# Substitutions in a nanobody against the TMPRSS11A SEA domain

The target was the SEA domain of human transmembrane protease serine 11A (TMPRSS11A).

Target sequence: KKEYYHGSFKILDPQINNNFGQSNTYQLKDLRETTENLVDEIFIDSAWKKNYIKNQVVRLTPEEDGVKVDVIMVFQFPSTEQRAVREKKIQSILNQKIRNLRALPINASSVQVNAMSS

Starting nanobody, numbered sequentially along the chain: QVQLQESGGGLVQPGGSLRLSCAASGFTSKIYADSWVRQAPGEGREWVSDIYWHGSLTFYADSVKGRFTIARDNVKNTLYLLMDSLKSDDTAVYYCARLDPSVGGGGGDYNHWGQGTQVTVSS

Modelled complex:
């Protein structure tokens, strides 16, 4: 059974308003691809690698002190039982692993995960 | 071939200043983090400072905060460390390092290092 989870987090940039419009600083295709690859590695390098299918960054939004990332993460489980537990565990894995991704300055307290209805 | 090359080290008296440079060549990645790391004789490596690709967010070790400034020039692809109010315990080889997530490894370890430049602070 495929389960879809929406995740969001913020990549910090105190000068986001000046930088976001400049192509030499924010090439959105490169940022999207780098972020997708890092999220892939988080779950492939976790206890849930057999259940992890893929992710897709669906939106990058400039905000006051950074870029908000919206991502859809796809997993496969035997049943939808215990979805609330899985949601919290996915968030815990992201919180823990994102702190170690030093190439992107992510605000770990900004990580949110919600199971999607489907 | 990707390369990081430090320069600008030397002998300086306590209270003096130096500017280190790190020239980056051959890199194609647009998303990365750069650092200065130092190693005193007989000691392990000590992280000094970080800067991200956008240039707007920097971090410093407590031992250098207020005295050192990290900066980058994206036109010249050059990283700098401006060191003021130098002390004898700043004596070390200073390395620049890059964390480039496009080469794998999850962005957790530096995957490129320079050869180092010696800074000696003595009266």
């Amino acid at each position: 059974k495929k389960e879809y989870y929406h995740g969001s987090f913020k990549i910090l940039d105190p000068q986001i308003n000046n930088n976001f419009g400049q192509s030499n600083t924010y090439q959105l295709k490169d940022l999207r691809e780098t972020t997708e690859n890092l999220v892939d590695e988080i779950f492939i390098d976790s206890a849930w690698k057999k259940n992890y299918i893929k992710n897709q960054v669906v939106r990058l939004t400039p905000e006051e002190d950074g870029v908000k990332v919206d991502v859809i993460m796809v997993f496969q489980f035997p049943s939808t039982e215990q979805r609330a537990v899985r949601e919290k565990k996915i968030q815990s894995i992201l919180n823990q692993k994102i702190r170690n991704l030093r190439a992107l300055p992510i605000n770990a307290s900004s990580v949110q995960v919600n199971a999607m209805s489907s | 071939q990707v390369q990081l090359q430090e320069s600008g080290g030397g002998l300086v008296q306590p209270g003096g200043s130096l500017r280190l440079s790190c020239a980056a060549s051959g890199f194609t990645s647009k998303i990365y983090a750069d650092s200065w790391v130092r190693q005193a004789p007989g000691e392990g490596r000590e992280w000094v400072s970080d800067i991200y690709w956008h240039g707007s967010l920097t971090f410093y070790a407590d031992s250098v905060k207020g005295r050192f400034t990290i900066a980058r020039d994206n036109v010249k692809n050059t990283l700098y460390l401006l060191m003021d109010s130098l002390k004898s315990d700043d004596t070390a080889v200073y390395y620049c390092a890059r964390l480039d997530p496009s080469v794998g490894g999850g962005g957790g370890d530096y995957n490129h290092w320079g050869q180092g430049t010696q800074v000696t602070v003595s009266s």

Every structure, gain, loss and tie described here was a computational estimate rather than a measurement.

## His54Tyr/Leu99Val

The binder bearing His54Tyr/Leu99Val was predicted to fall far short of the starting design, its parent sequence. In CDR2, Tyr54 kept histidine's hydrogen bond to the backbone of target Leu12 and added contact with Thr25. In CDR3, Val99 still lay against target Arg102 and Ala103, although Arg102 switched its salt bridge from binder Asp50 to Asp109. These contacts did not explain so large a loss.

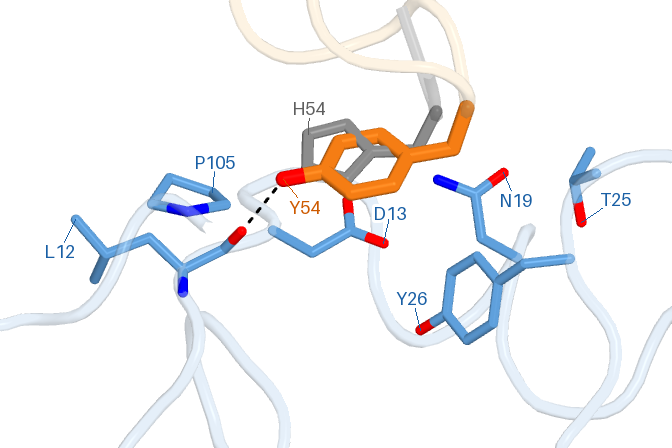
His54Tyr near target Leu12, Asp13 and Tyr26, with the old side chain gray, the new one orange and target residues blue. These views use one predicted model apiece and draw its polar contacts as dashes; the text goes by what most predictions agree on, which may be fewer bonds.

## Ser56Asn

Ser56Asn left the modelled hold on the target much looser than that of the parent sequence. Serine in CDR2 had hydrogen-bonded to target Asp13 and Asn19, whereas asparagine bonded only to Asp13. Binder Trp53 also lost its contacts with target Thr25 and Tyr26, suggesting that the longer amide unsettled the loop.

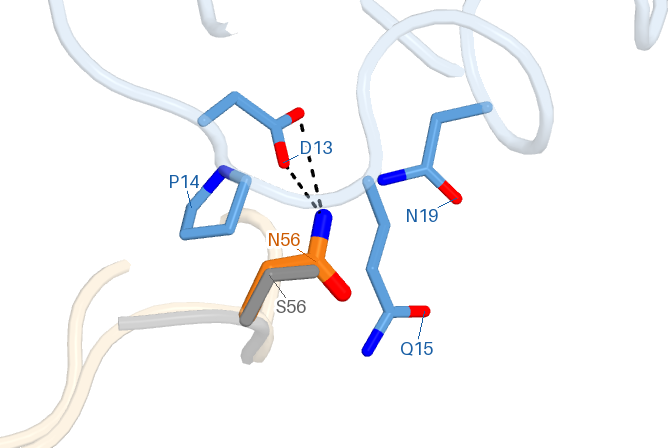
Ser56Asn beside target Asp13, Gln15 and Asn19.

## Tyr52Phe/Tyr110Trp

Tyr52Phe/Tyr110Trp rendered the binder less potent than the parent sequence in predicted binding. Phe52 in CDR2 preserved the packing against target Ala103, Leu104 and Pro105. Trp110 in CDR3 rested on target Arg102 without tyrosine's hydrogen bond, and binder Asp50 lost its salt bridge there. Poorer polar pairing with the arginine was a plausible cause, but neither substitution was tested alone.

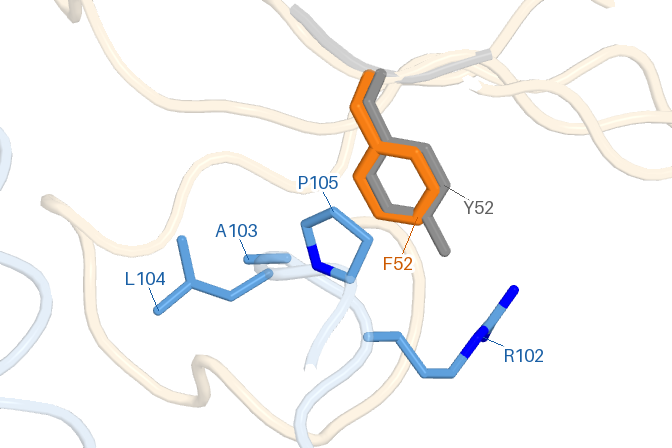
Tyr52Phe with target Arg102 through Pro105.

## His54Tyr/Asp109Gly

The computed interaction of the His54Tyr/Asp109Gly variant was far weaker than that of the parent sequence. Binder His54 had engaged target Leu12, Asp13 and Tyr26, while Asp109 in CDR3 had no consistent partner. The variant could not be placed reliably on the target, so its contacts offered no explanation.

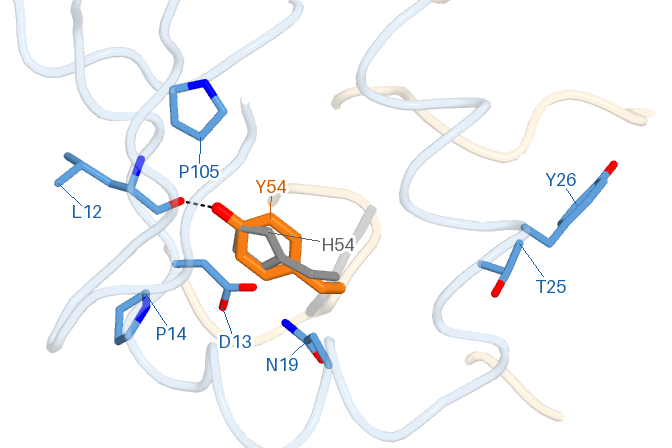
His54Tyr with target Leu12, Asp13, Pro14 and Tyr26.

## Leu99Val/Gly104Ser

The binder bearing Leu99Val/Gly104Ser outperformed the parent sequence in the predictions, and both CDR3 substitutions were carried forward. Valine covered target Arg102 and Ala103 as leucine had, and residue 104 still only grazed target Glu41, leaving the gain unexplained. Because Val99 was acceptable here, His54Tyr became the likelier liability in the first variant.

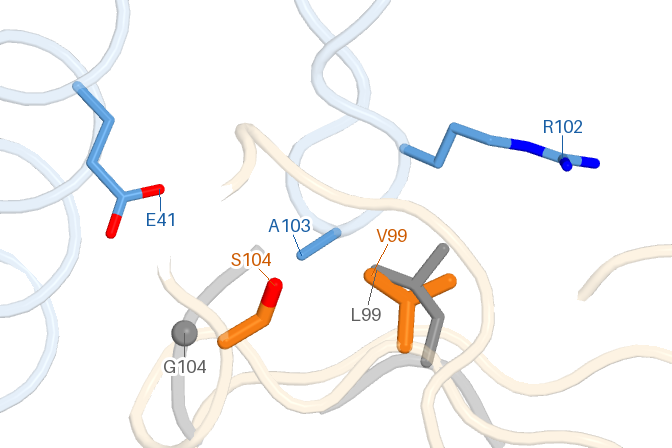
Leu99Val/Gly104Ser with target Glu41, Arg102 and Ala103.

## Gly105Asn

Gly105Asn left the predicted grip about where the new parent sequence had it, and was not kept. At this CDR3 position both residues merely brushed target Glu41, so the added amide apparently found little to engage.

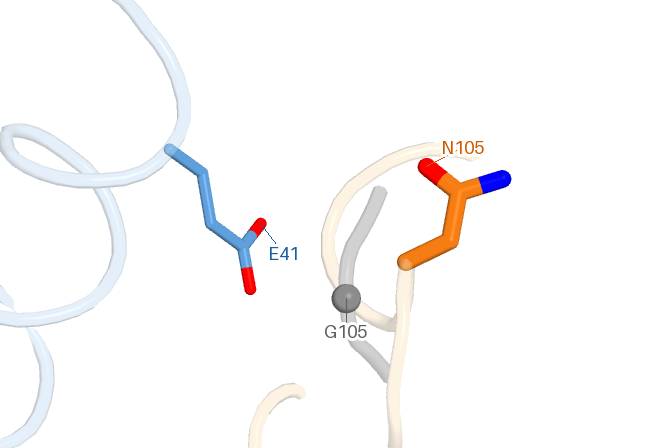
Gly105Asn near target Glu41.

## Ala33Met

Ala33Met was expected to make the nanobody bind slightly more strongly, and this variant became the parent sequence. In CDR1, alanine had touched target Ala103, whereas methionine lay against Arg102. Its long, flexible side chain may have suited the nonpolar stem of the arginine.

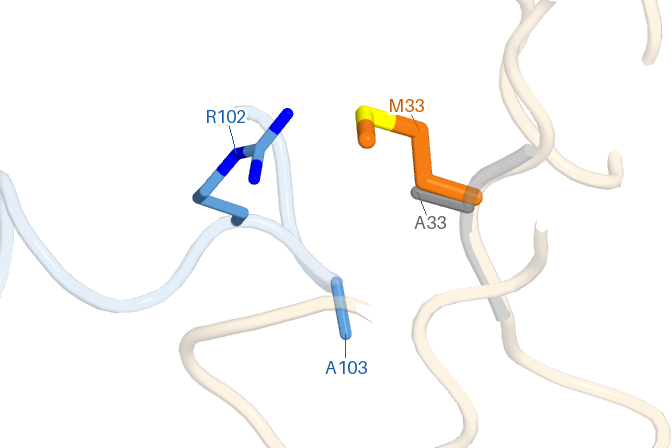
Ala33Met beside target Arg102 and Ala103.

## Ile31Ser/Pro101Leu

The modelled interaction of the Ile31Ser/Pro101Leu variant lost a great deal of strength against the parent sequence. Ile31 in CDR1 had packed against the helical target residues Asp30, Leu31 and Thr34, and Pro101 in CDR3 against Thr34, Leu38 and Ala103. No dependable binding arrangement emerged afterward. Removing hydrophobic bulk, releasing proline's backbone constraint, or both could have been responsible.

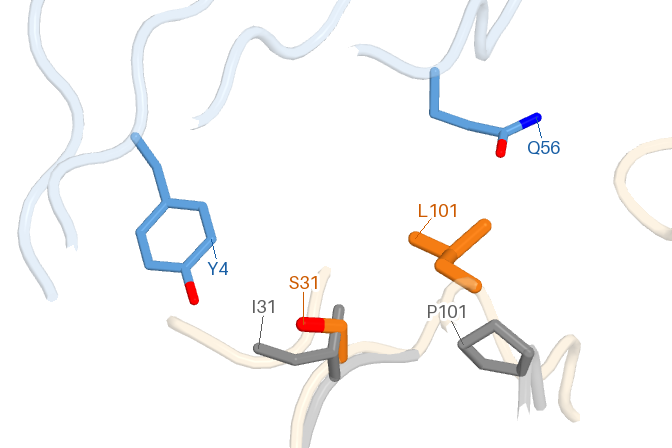
Ile31Ser/Pro101Leu with target Tyr4 and Gln56, the old binder superimposed on the new pose.

## His54Asn

With His54Asn, the binder was predicted to underperform the parent sequence by a wide margin. Asparagine gave up the backbone hydrogen bond to target Leu12 and the packing against Tyr26, instead bonding to Asp13 and Asn19 and touching Phe20. Neighbouring binder Trp53 lost its bond to target Thr25. The new polar contacts seemed unable to replace the fit of the imidazole ring.

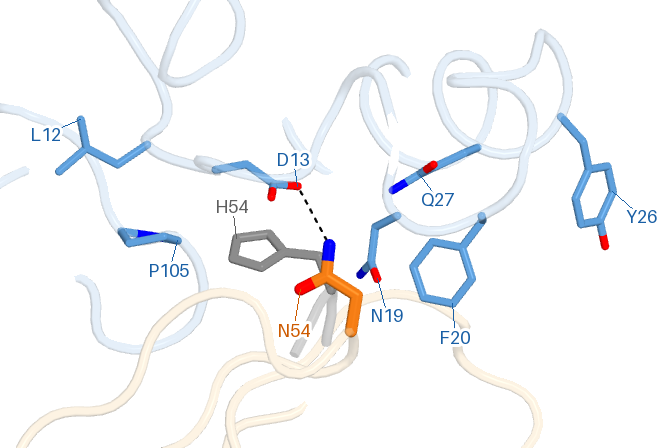
His54Asn among target Leu12, Asp13, Asn19, Phe20 and Tyr26.

## Ile31His/Ser56Val

Ile31His/Ser56Val left the computed hold essentially unchanged, and the parent sequence was retained. His31 gained a hydrogen bond to target Asp30 but lost contact with Thr34. Val56 traded the bond to target Asn19 for packing against Pro14. The effects may have offset each other, but losing the Asn19 bond now looked insufficient to explain the Ser56Asn result.

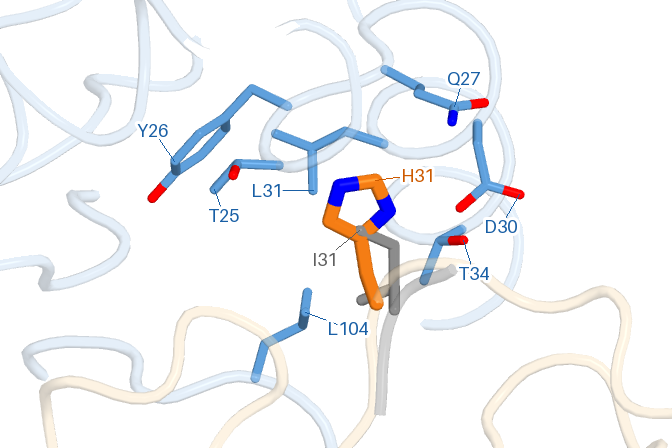
Ile31His near target Asp30, Leu31 and Thr34.

## Tyr110Asp

Tyr110Asp made the nanobody a weaker predicted binder than the parent sequence. Tyrosine had both packed against and hydrogen-bonded to target Arg102, while aspartate made no lasting target contact. Despite its complementary charge, it was probably too short to reach the arginine.

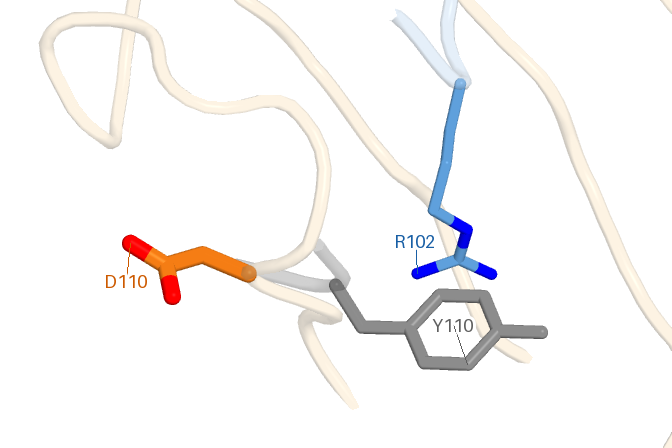
Tyr110Asp with target Arg102.

## Pro101Ile

The interaction made by the Pro101Ile variant lost predicted strength relative to the parent sequence. Isoleucine kept proline's partners and also reached target Leu101 and Leu104, but binder Lys30 and Ile31 lost contact with target Asp30. Proline's compact, rigid ring may have seated the loops in a way that extra hydrophobic surface could not replace.

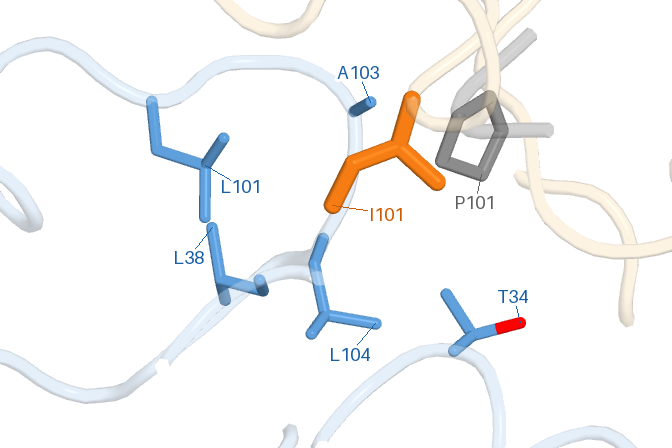
Pro101Ile among target Thr34, Leu38, Leu101, Ala103 and Leu104.

## Tyr52Met

The binder bearing Tyr52Met was predicted to perform like the parent sequence and was not carried forward. Methionine retained contact with target Pro105 but not Ala103 or Leu104, while binder Asp50 replaced Asp109 as the salt-bridge partner of target Arg102. An aromatic ring thus appeared dispensable here.

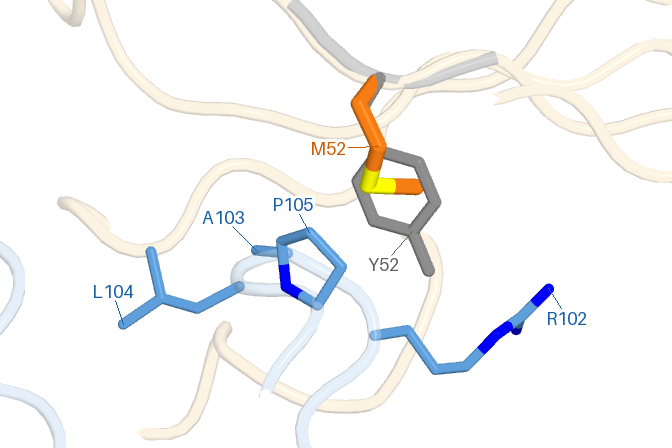
Tyr52Met alongside target Arg102 through Pro105.

## Tyr32Trp

Tyr32Trp left the modelled hold much as it was, so the parent sequence stood. Either ring at this CDR1 position only skimmed target Ala103, and the larger indole presumably buried little additional target surface.

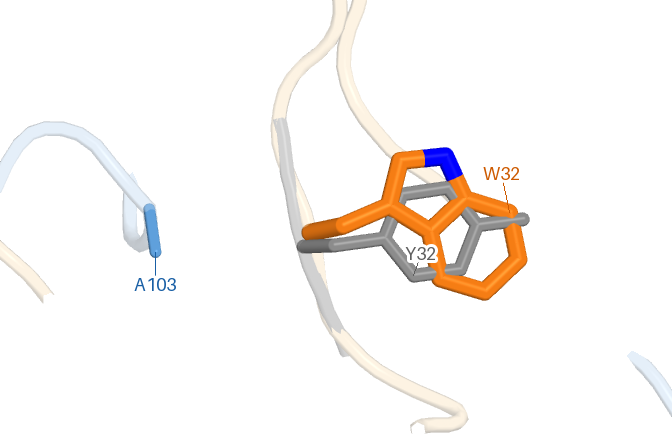
Tyr32Trp near target Ala103.

## Met33Thr/His54Tyr

Met33Thr/His54Tyr was expected to render binding far weaker than in the parent sequence. Thr33 replaced methionine's packing with hydrogen bonds to the backbone of target Arg102 and Ala103. Tyr54 still bonded to target Leu12 but exchanged Tyr26 for Pro14, and binder Trp53 lost its bond to target Thr25. Every variant containing Tyr54 fared badly, suggesting that the larger ring fitted poorly, although it was never tested alone.

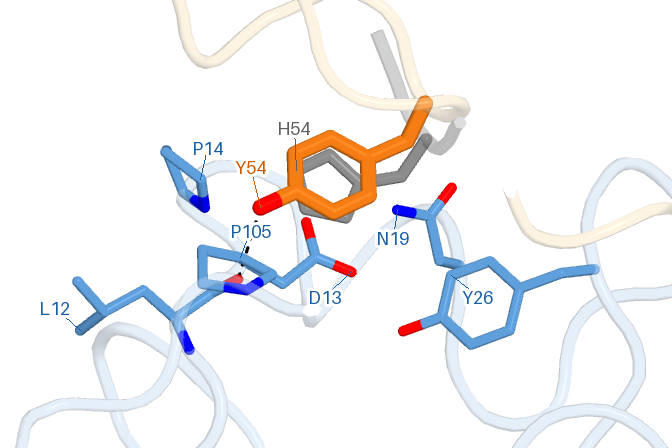
His54Tyr near target Leu12, Asp13, Pro14 and Tyr26.

## Lys30Tyr

The computed interaction of the Lys30Tyr variant gained a little strength over the parent sequence, and the substitution was kept. Lysine in CDR1 had rested against target Asp30, whereas tyrosine packed against and hydrogen-bonded to Gln27. Binder Trp53 and His54 also gained packing with target Thr25. A ring tipped with a hydroxyl may have suited this polar loop better than a flexible chain.

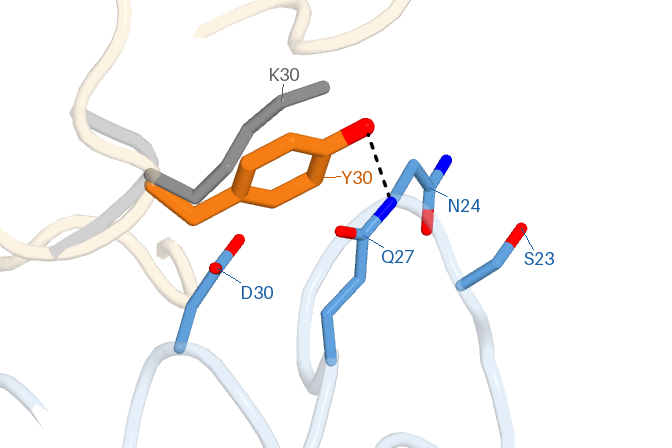
Lys30Tyr with target Ser23, Asn24, Gln27 and Asp30.

## The resulting design and the target's preferences

The best design overall carried Lys30Tyr/Ala33Met/Leu99Val/Gly104Ser and ranked far above the start in predicted binding.

Final sequence: QVQLQESGGGLVQPGGSLRLSCAASGFTSYIYMDSWVRQAPGEGREWVSDIYWHGSLTFYADSVKGRFTIARDNVKNTLYLLMDSLKSDDTAVYYCARVDPSVSGGGGDYNHWGQGTQVTVSS

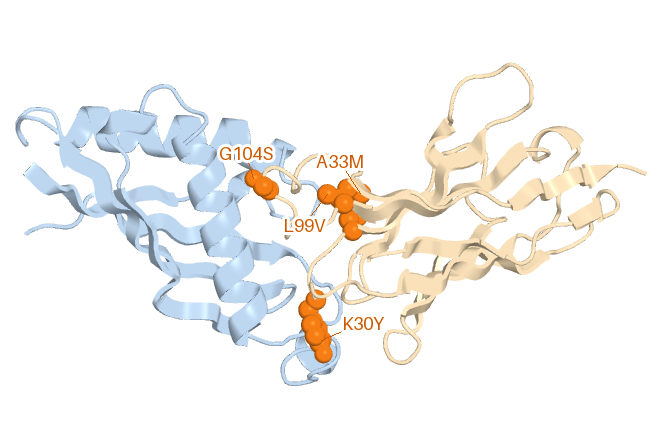
The whole final complex, with the target pale blue, the binder pale orange and side chains differing from the start as orange spheres.

Against the target loops around Asp13 and Tyr26, the predictions favored keeping binder His54, whose small ring combined packing with a bond to the Leu12 backbone. Binder Trp53 was never varied, but its bond to target Thr25 vanished in several of the poorest variants. Tyrosine at binder position 30 gave a slight advantage, and position 56 accepted serine or, alongside His31, valine.

On the target's helical surface at Leu31, Thr34 and Leu38, the predictions favored compact Pro101 in the binder and a substantial side chain such as isoleucine at position 31. Around target Arg102 and Ala103, the preferred binder supplied nonpolar packing from Met33 and Val99, a salt bridge from Asp109, and the reach and hydroxyl of Tyr110. Binder positions 32, 52 and 105 tolerated the single substitutions tried.

The predictions argued against asparagine at binder positions 54 and 56, isoleucine at 101 and aspartate at 110. Tyr54, Trp110 with Phe52, and Ser31 with Leu101 also looked best avoided in the binder, although that evidence came only from paired substitutions.